The starting design is an antibody Fv that sits against a helix and the neighbouring loops of a CpXC domain-containing protein from Eubacteriales. All structures and binding outcomes described here are computed, not measured.

Starting design: VH: EVQLVESGGNLVQPGGSLRLSCEVSGFTLSDYAMSWVRQAPGQGLEWLSIIVGRFISNYAESVKDRFTISRPDSKNTLYLQMNSLRAEDTGTYFCARYDISGDPYISVWGQGTTVTVSS VL: DIQMTQSPSSLSASVGDRVTITCQASQDIGTSLNWYQQKPGKAPKLLIYGASNLQTGVSSKFSGSGSGTHFTLTISSLQPEDIATYYCQQLYELPLSFGGGTKVEIK

Target: MCKNCGQIHFYDRFRSTLQYSHEISKIRGLVDCGDMVVESGTIPLEEVRGEIRGYFRHEVRCTICGQRFAVWLDTSDGSGGLSPLN

In silico complex, binder last:
């Protein structure tokens, strides 16, 4: 894992939407500075900022090492996580 | 040593504005989720607002659109801007730091600053 | 939004009594519930996190249990230093919310 990817914490499941909020805010910071890019998302990443309700999924890629990640949350059933993609 | 020190509490008239500060030491403010929590005299704790990272903030309905939480990158200070103050905003205001690596919890509380809204 | 209903609102007990305080959540919150103690004129202090985990430096006379919607805090042997108000808080989702508090006094 490169320096950028080492900042990302993986989750099999978020125990709280605060964990999701923490990780998505880190990812947005990395995207804003050009160290990651969004490959797909249910909404624009900058719109995840206040009320965390519904279904969110973003797939991102590190511009330094090419590692891809999925981060997702469904508040209707509490499913979600953050994991590497091949 | 981790410390949170609130300041800026004062007597204000209804409709007025006030900015509370929470100066932090012993940790990097931007690494943690932070909240304001208030307590009216003789009453329970009321969560008001949280900031998570640089981009996510949320508010209790009772203060939404009147209060703004912020933490500018160049300062080790959390702020609560309070506008359109009402008598029911009277109370002690605490800043609180969360640990969210596992189950989240408030790991550190400040000692509070007192706001009185009265004619 | 998640409402936390805490009971009783107050209680009086004798020194040495076992005291139990409860919180009910309006929806399943897993174990994302914390207990705080607040003594008069002081800031709150964390006792229990994640429903059942004792915070470092907190007396083992405090214990927490529960998951889902029903949670308890137990004080195994009440002492004068335990006179305080106790609060639960859910941290499962925003907006966060506290229970109404339980004021504990000695008879």

Numbering is sequential along each chain. Binder residues carry VH or VL, and unprefixed residues belong to the target.

L18, on the helix, is surrounded by VH I50, VH I100, VH P104, VL L94 and VL L96. CDR-H2 follows the helix toward the loop around R49, the CDR-L3 backbone hydrogen-bonds to S16 and T17, and VH D103 forms a salt bridge with R15.

## Step 1: VH 101 and 104

VH S101N + VH P104T yields a binder predicted to grip the target far less firmly than its parent, the starting design. VH N101 finds no steady partner, and VH T104 keeps L18 but loses S16. CDR-L3 also loses backbone hydrogen bonds to S16 and T17. The rigid proline may support this whole region, although neither replacement is tested alone. Both are dropped.

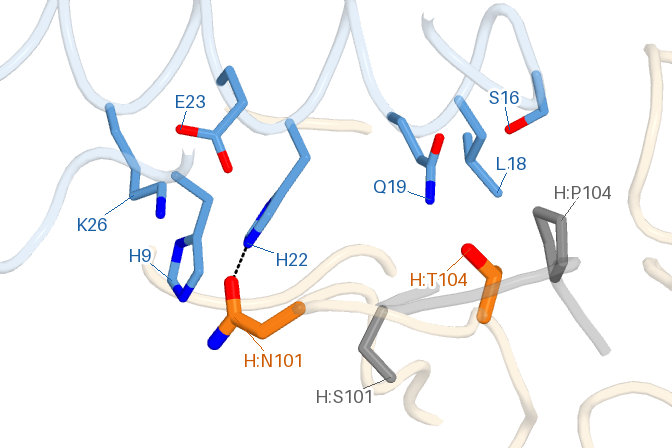
VH S101N + VH P104T near S16, L18 and Q19, with old side chains gray, new ones orange and target residues blue. Throughout, dashed lines are the polar contacts of just the one model drawn; the discussion ignores those that don't recur across predictions.

## Step 2: VH 101

When VH S101E is introduced into the parent, predicted binding improves. The serine only grazes Y11 and Q19, whereas the glutamate lies against H9 and H22, hydrogen-bonds to Y11 through its backbone and forms a salt bridge with K26. Its reach and charge apparently outweigh repulsion from nearby E23. This design becomes the parent.

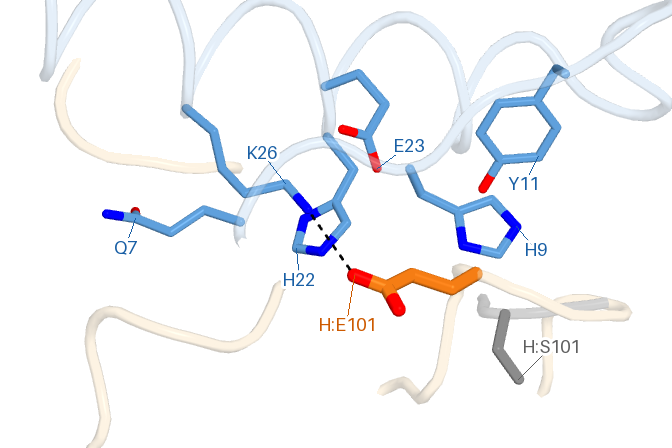
VH S101E with H9, Y11, H22, E23 and K26.

## Step 3: VH 100

Once VH I100V is made, the binder is expected to grip about as tightly as the parent. Valine is one carbon smaller, yet still touches L18, Q19 and H22, and its backbone hydrogen-bonds to Q19. The extra carbon seems dispensable. The parent stays.

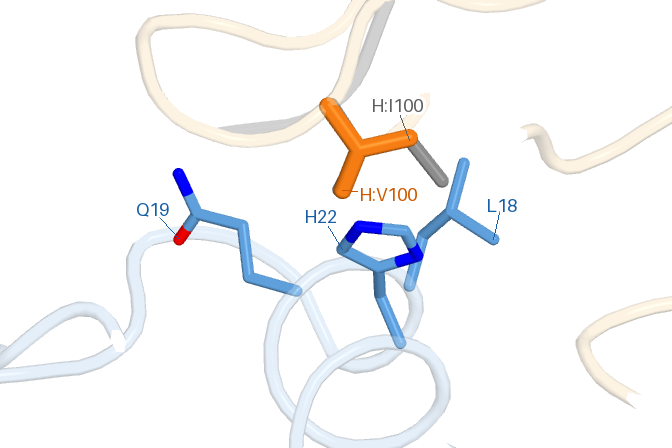
VH I100V beside L18, Q19 and H22.

## Step 4: VL 96

In the VL L96F mutant, modelled binding is preserved. The ring rests on L18 as the leucine does. Elsewhere VH Y98 gains contact with L18, while VH E101 loses its salt bridge. The added bulk brings no evident net benefit and is not kept.

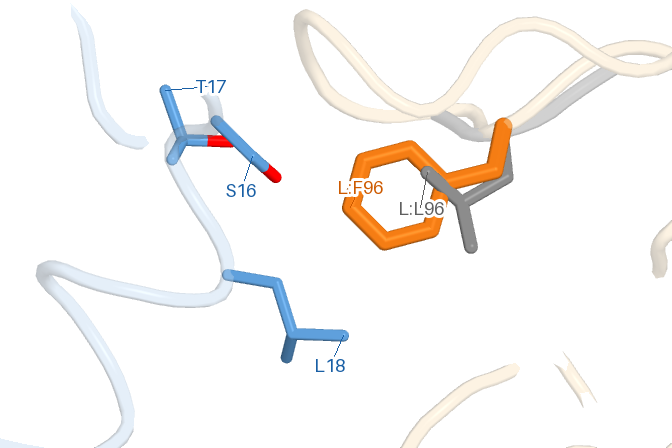
VL L96F with S16, T17 and L18.

## Step 5: VH 56, 57 and 100

VH I56L + VH S57R + VH I100L is predicted to be a wash. VH L56 keeps S21 and trades V48 for R49, while VH L100 keeps L18 and H22 but loses Q19. VH R57, replacing a serine with little contact, pairs with R49 backbone to backbone, a bond that needs no arginine side chain. The parent is retained.

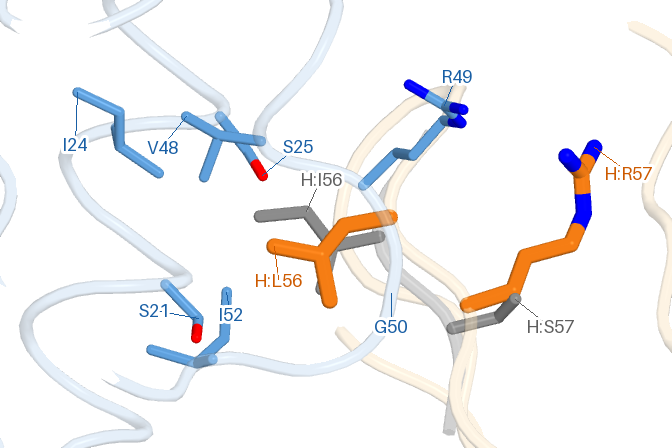
VH I56L + VH S57R near S21, V48, R49 and G50.

## Step 6: VH 57 and 102

Computed affinity following VH S57D + VH G102D turns out essentially unchanged. VH D57 only brushes G50, much like the serine, and the backbone hydrogen bond at VH 102 moves from Q19 to R15. Neither carboxylate forms a salt bridge, which may explain the indifference. Neither is carried forward.

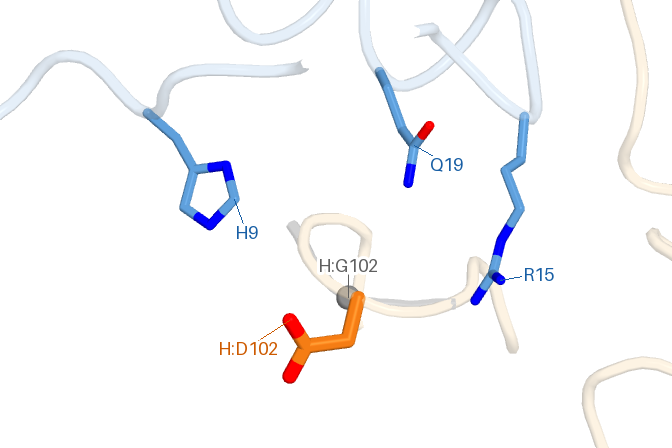
VH G102D with H9, R15 and Q19.

## Step 7: VL 91 and 93

VL L91V + VL E93I gives a binder predicted to hold the target more firmly than the parent does. VL V91 gives up L18 but keeps its backbone bond to S16. The glutamate at VL 93 hardly reaches T17, whereas isoleucine settles against G78, where the absence of a side chain lets a nonpolar group approach closely.

Farther away, VH F55 gains contact with R49 and a backbone bond to G50. The credit cannot be divided, and both replacements enter the parent.

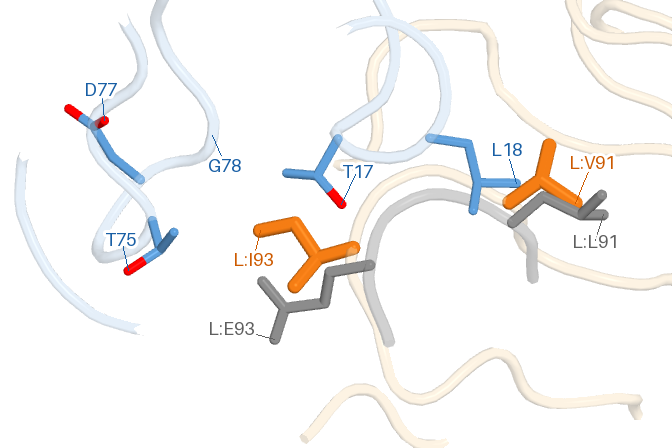
VL L91V + VL E93I near T17, L18, D77 and G78.

## Step 8: VH 53 and VL 94

When VH G53L + VL L94I is introduced, modelled binding weakens. VL I94 keeps the contact with L18, and VH L53 reaches H22, S25 and K26, where glycine only skims S25. However, VH F55 and VH S57 lose their backbone bonds to G50. The new bulk may draw CDR-H2 toward the helix and away from that loop, though the VL replacement could also contribute. Both are discarded.

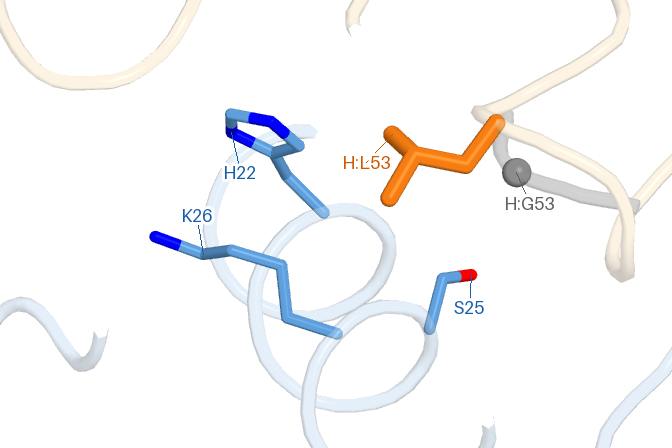
VH G53L beside H22, S25 and K26.

## Step 9: VH 56 and VL 92

With VH I56L + VL Y92L made, the binder is expected to hold on about as tightly as the parent. VH L56 adds V48 and R49 to the contact with S21. VL L92 loses R15 and the hydrogen bond to D77, but touches G78 and keeps its backbone bonds to T17. Gains and losses may cancel, and the parent stands.

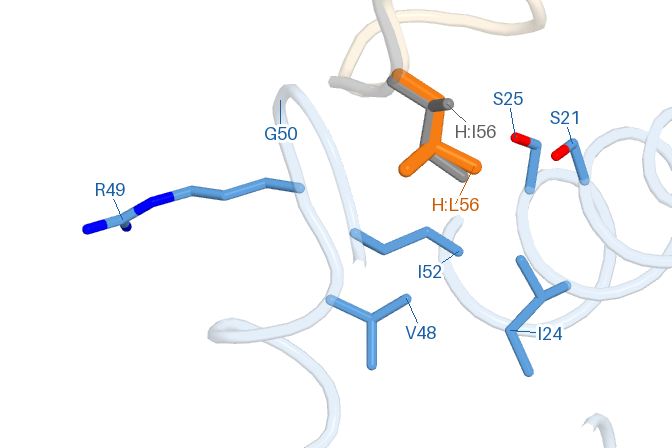
VH I56L with S21, V48 and R49.

## Step 10: VH 57, 58 and 100

In the VH S57T + VH N58H + VH I100V mutant, predicted binding is enhanced. VH T57 and VH V100 reproduce their predecessors' contacts. Asparagine at VH 58 touches only E51, whereas histidine also lies against I52 and hydrogen-bonds to its backbone.

The imidazole, both flat and polar, is a plausible source of the gain, especially as VH I100V alone is neutral in step 3, but no variant isolates it. All three replacements pass into the parent.

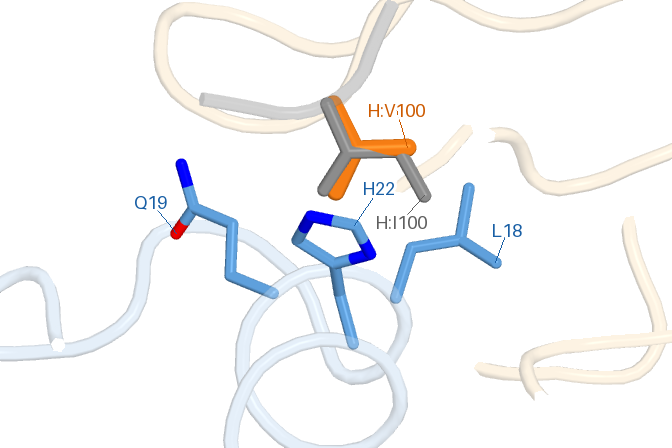
VH I100V with L18, Q19 and H22.

## Step 11: VH 52 and 58

VH V52H + VH H58T is predicted to be a large setback. Histidine at VH 52 keeps S21 but exchanges H22 for L18. VH T58 loses E51 and I52, bonding to the G50 backbone instead, and VH F55 lets go of R49 and G50. Crowding at the helix, removal of the VH 58 ring, or both may unseat CDR-H2. The parent is kept.

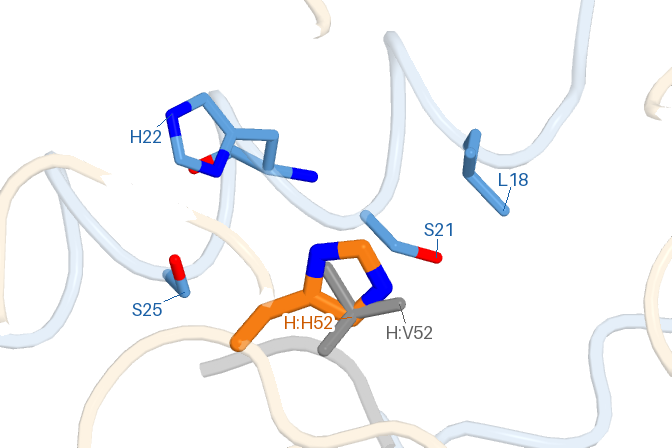
VH V52H near L18, S21, H22 and S25.

## Step 12: VL 94

Predicted affinity after VL L94Y comes out about the same. Leucine touches L18 and makes a backbone hydrogen bond to T17. Tyrosine instead leans on T17 and hydrogen-bonds to S21, while VL I93 loses D77 and G78. The exchange appears even and is not adopted.

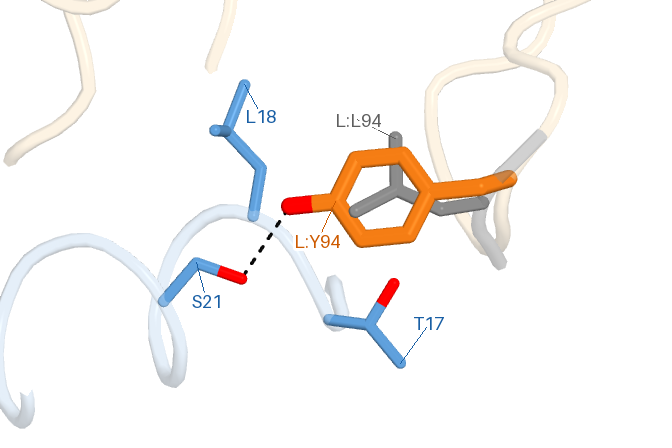
VL L94Y with T17, L18 and S21.

## Step 13: VL 32 and 92

VL S32N + VL Y92L yields a binder expected to grip less firmly than the parent. VL N32 preserves the hydrogen bond to the R15 backbone. VL L92 still bonds to T17 but loses the tyrosine's contacts with R13, R15, D77 and G78.

The same leucine is tolerated in step 9, so the tyrosine may matter more in this parent, VH I56L may compensate there, or the asparagine may carry a cost. The pair is dropped.

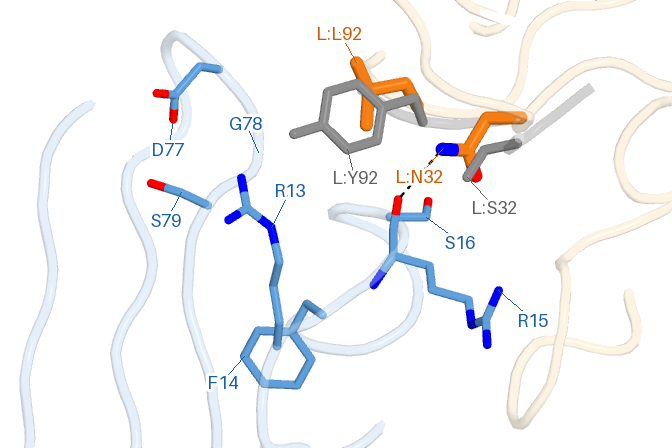
VL S32N + VL Y92L near R13, R15, D77 and G78.

## Step 14: VH 55, 56 and 100

When VH F55Q + VH I56N + VH V100L is introduced, computed binding is greatly weakened. VH Q55 loses the phenylalanine's hold on R28, R49 and G50. VH N56 makes only glancing contacts where isoleucine rests on S21 and I52, and VH T57 loses its backbone bonds to G50 and E51.

VH L100 still touches L18 and H22 and is tolerated in step 5, so the loss of nonpolar surface in CDR-H2 is the likelier cause. None of the three is kept.

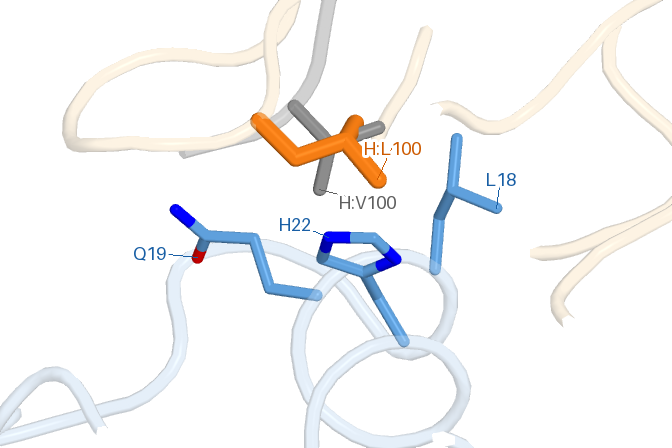
VH V100L beside L18, Q19 and H22.

## Step 15: VH 57 and 102

Once VH T57S + VH G102D is made, the predicted grip is about as tight as the parent's. VH 57 still bonds to G50 and E51, and VH 102 to Q19. These bonds use the binder's backbone, which probably explains why the side chains can vary. The parent stays.

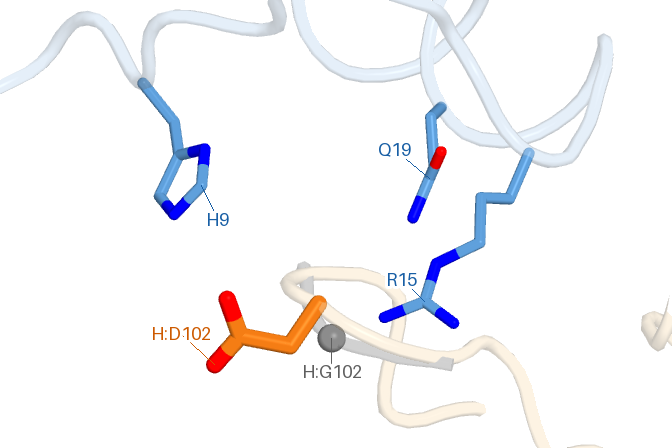
VH G102D near H9, R15 and Q19.

## Step 16: VL 92

In the VL Y92F mutant, computed binding is preserved. Removing the hydroxyl costs the hydrogen bonds to R13 and the D77 backbone, but the ring still lies against R15, D77 and G78. The hydroxyl therefore seems to add little. The replacement is not carried forward.

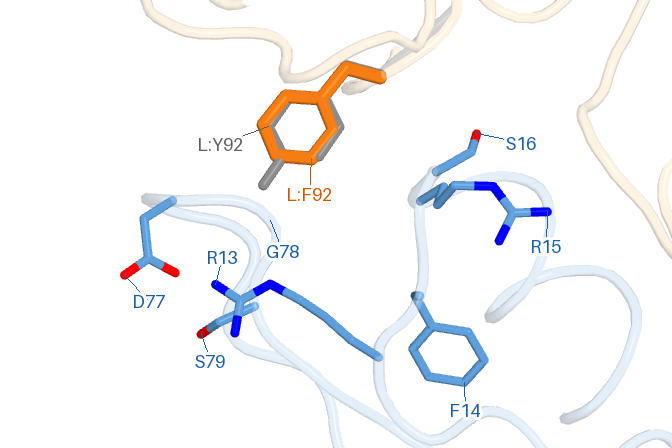
VL Y92F with R13, R15, D77 and G78.

## The resulting design

The best design is the one from step 10, carrying VH S57T + VH N58H + VH I100V + VH S101E + VL L91V + VL E93I. It is predicted to bind far better than the start, and its interface is modelled with confidence.

Final design: VH: EVQLVESGGNLVQPGGSLRLSCEVSGFTLSDYAMSWVRQAPGQGLEWLSIIVGRFITHYAESVKDRFTISRPDSKNTLYLQMNSLRAEDTGTYFCARYDVEGDPYISVWGQGTTVTVSS VL: DIQMTQSPSSLSASVGDRVTITCQASQDIGTSLNWYQQKPGKAPKLLIYGASNLQTGVSSKFSGSGSGTHFTLTISSLQPEDIATYYCQQVYILPLSFGGGTKVEIK

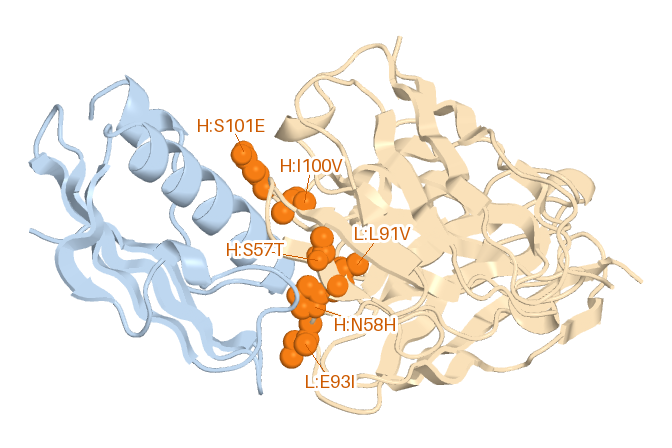
The whole final complex, with the target pale blue, the binder pale orange and side chains that differ from the start as orange spheres.

## What the target asks of a binder

The predictions favor nonpolar side chains around L18, supplied by VH I50, VH Y98, VL L94 and an aliphatic residue at VH 100. Beside this patch, they favor glutamate at VH 101, within reach of K26, while VH D103 pairs with R15.

In CDR-H2, the preferred combination is valine at VH 52, hydrophobic residues at VH 55 and VH 56, and histidine at VH 58, with the backbone paired to G50 and E51. In CDR-L3, it is valine at VL 91 together with isoleucine at VL 93, and an aromatic ring at VL 92 is the safer choice. VH 57 and VH 102 bond through their backbones and tolerate the side chains tried.

The changes to avoid, each seen only in combination, are polar residues at VH 55 and VH 56, added bulk at VH 52 or VH 53, threonine at VH 58 and loss of VH P104. Each accompanies weaker predicted binding and broken backbone hydrogen bonds, either around G50 or at S16 and T17.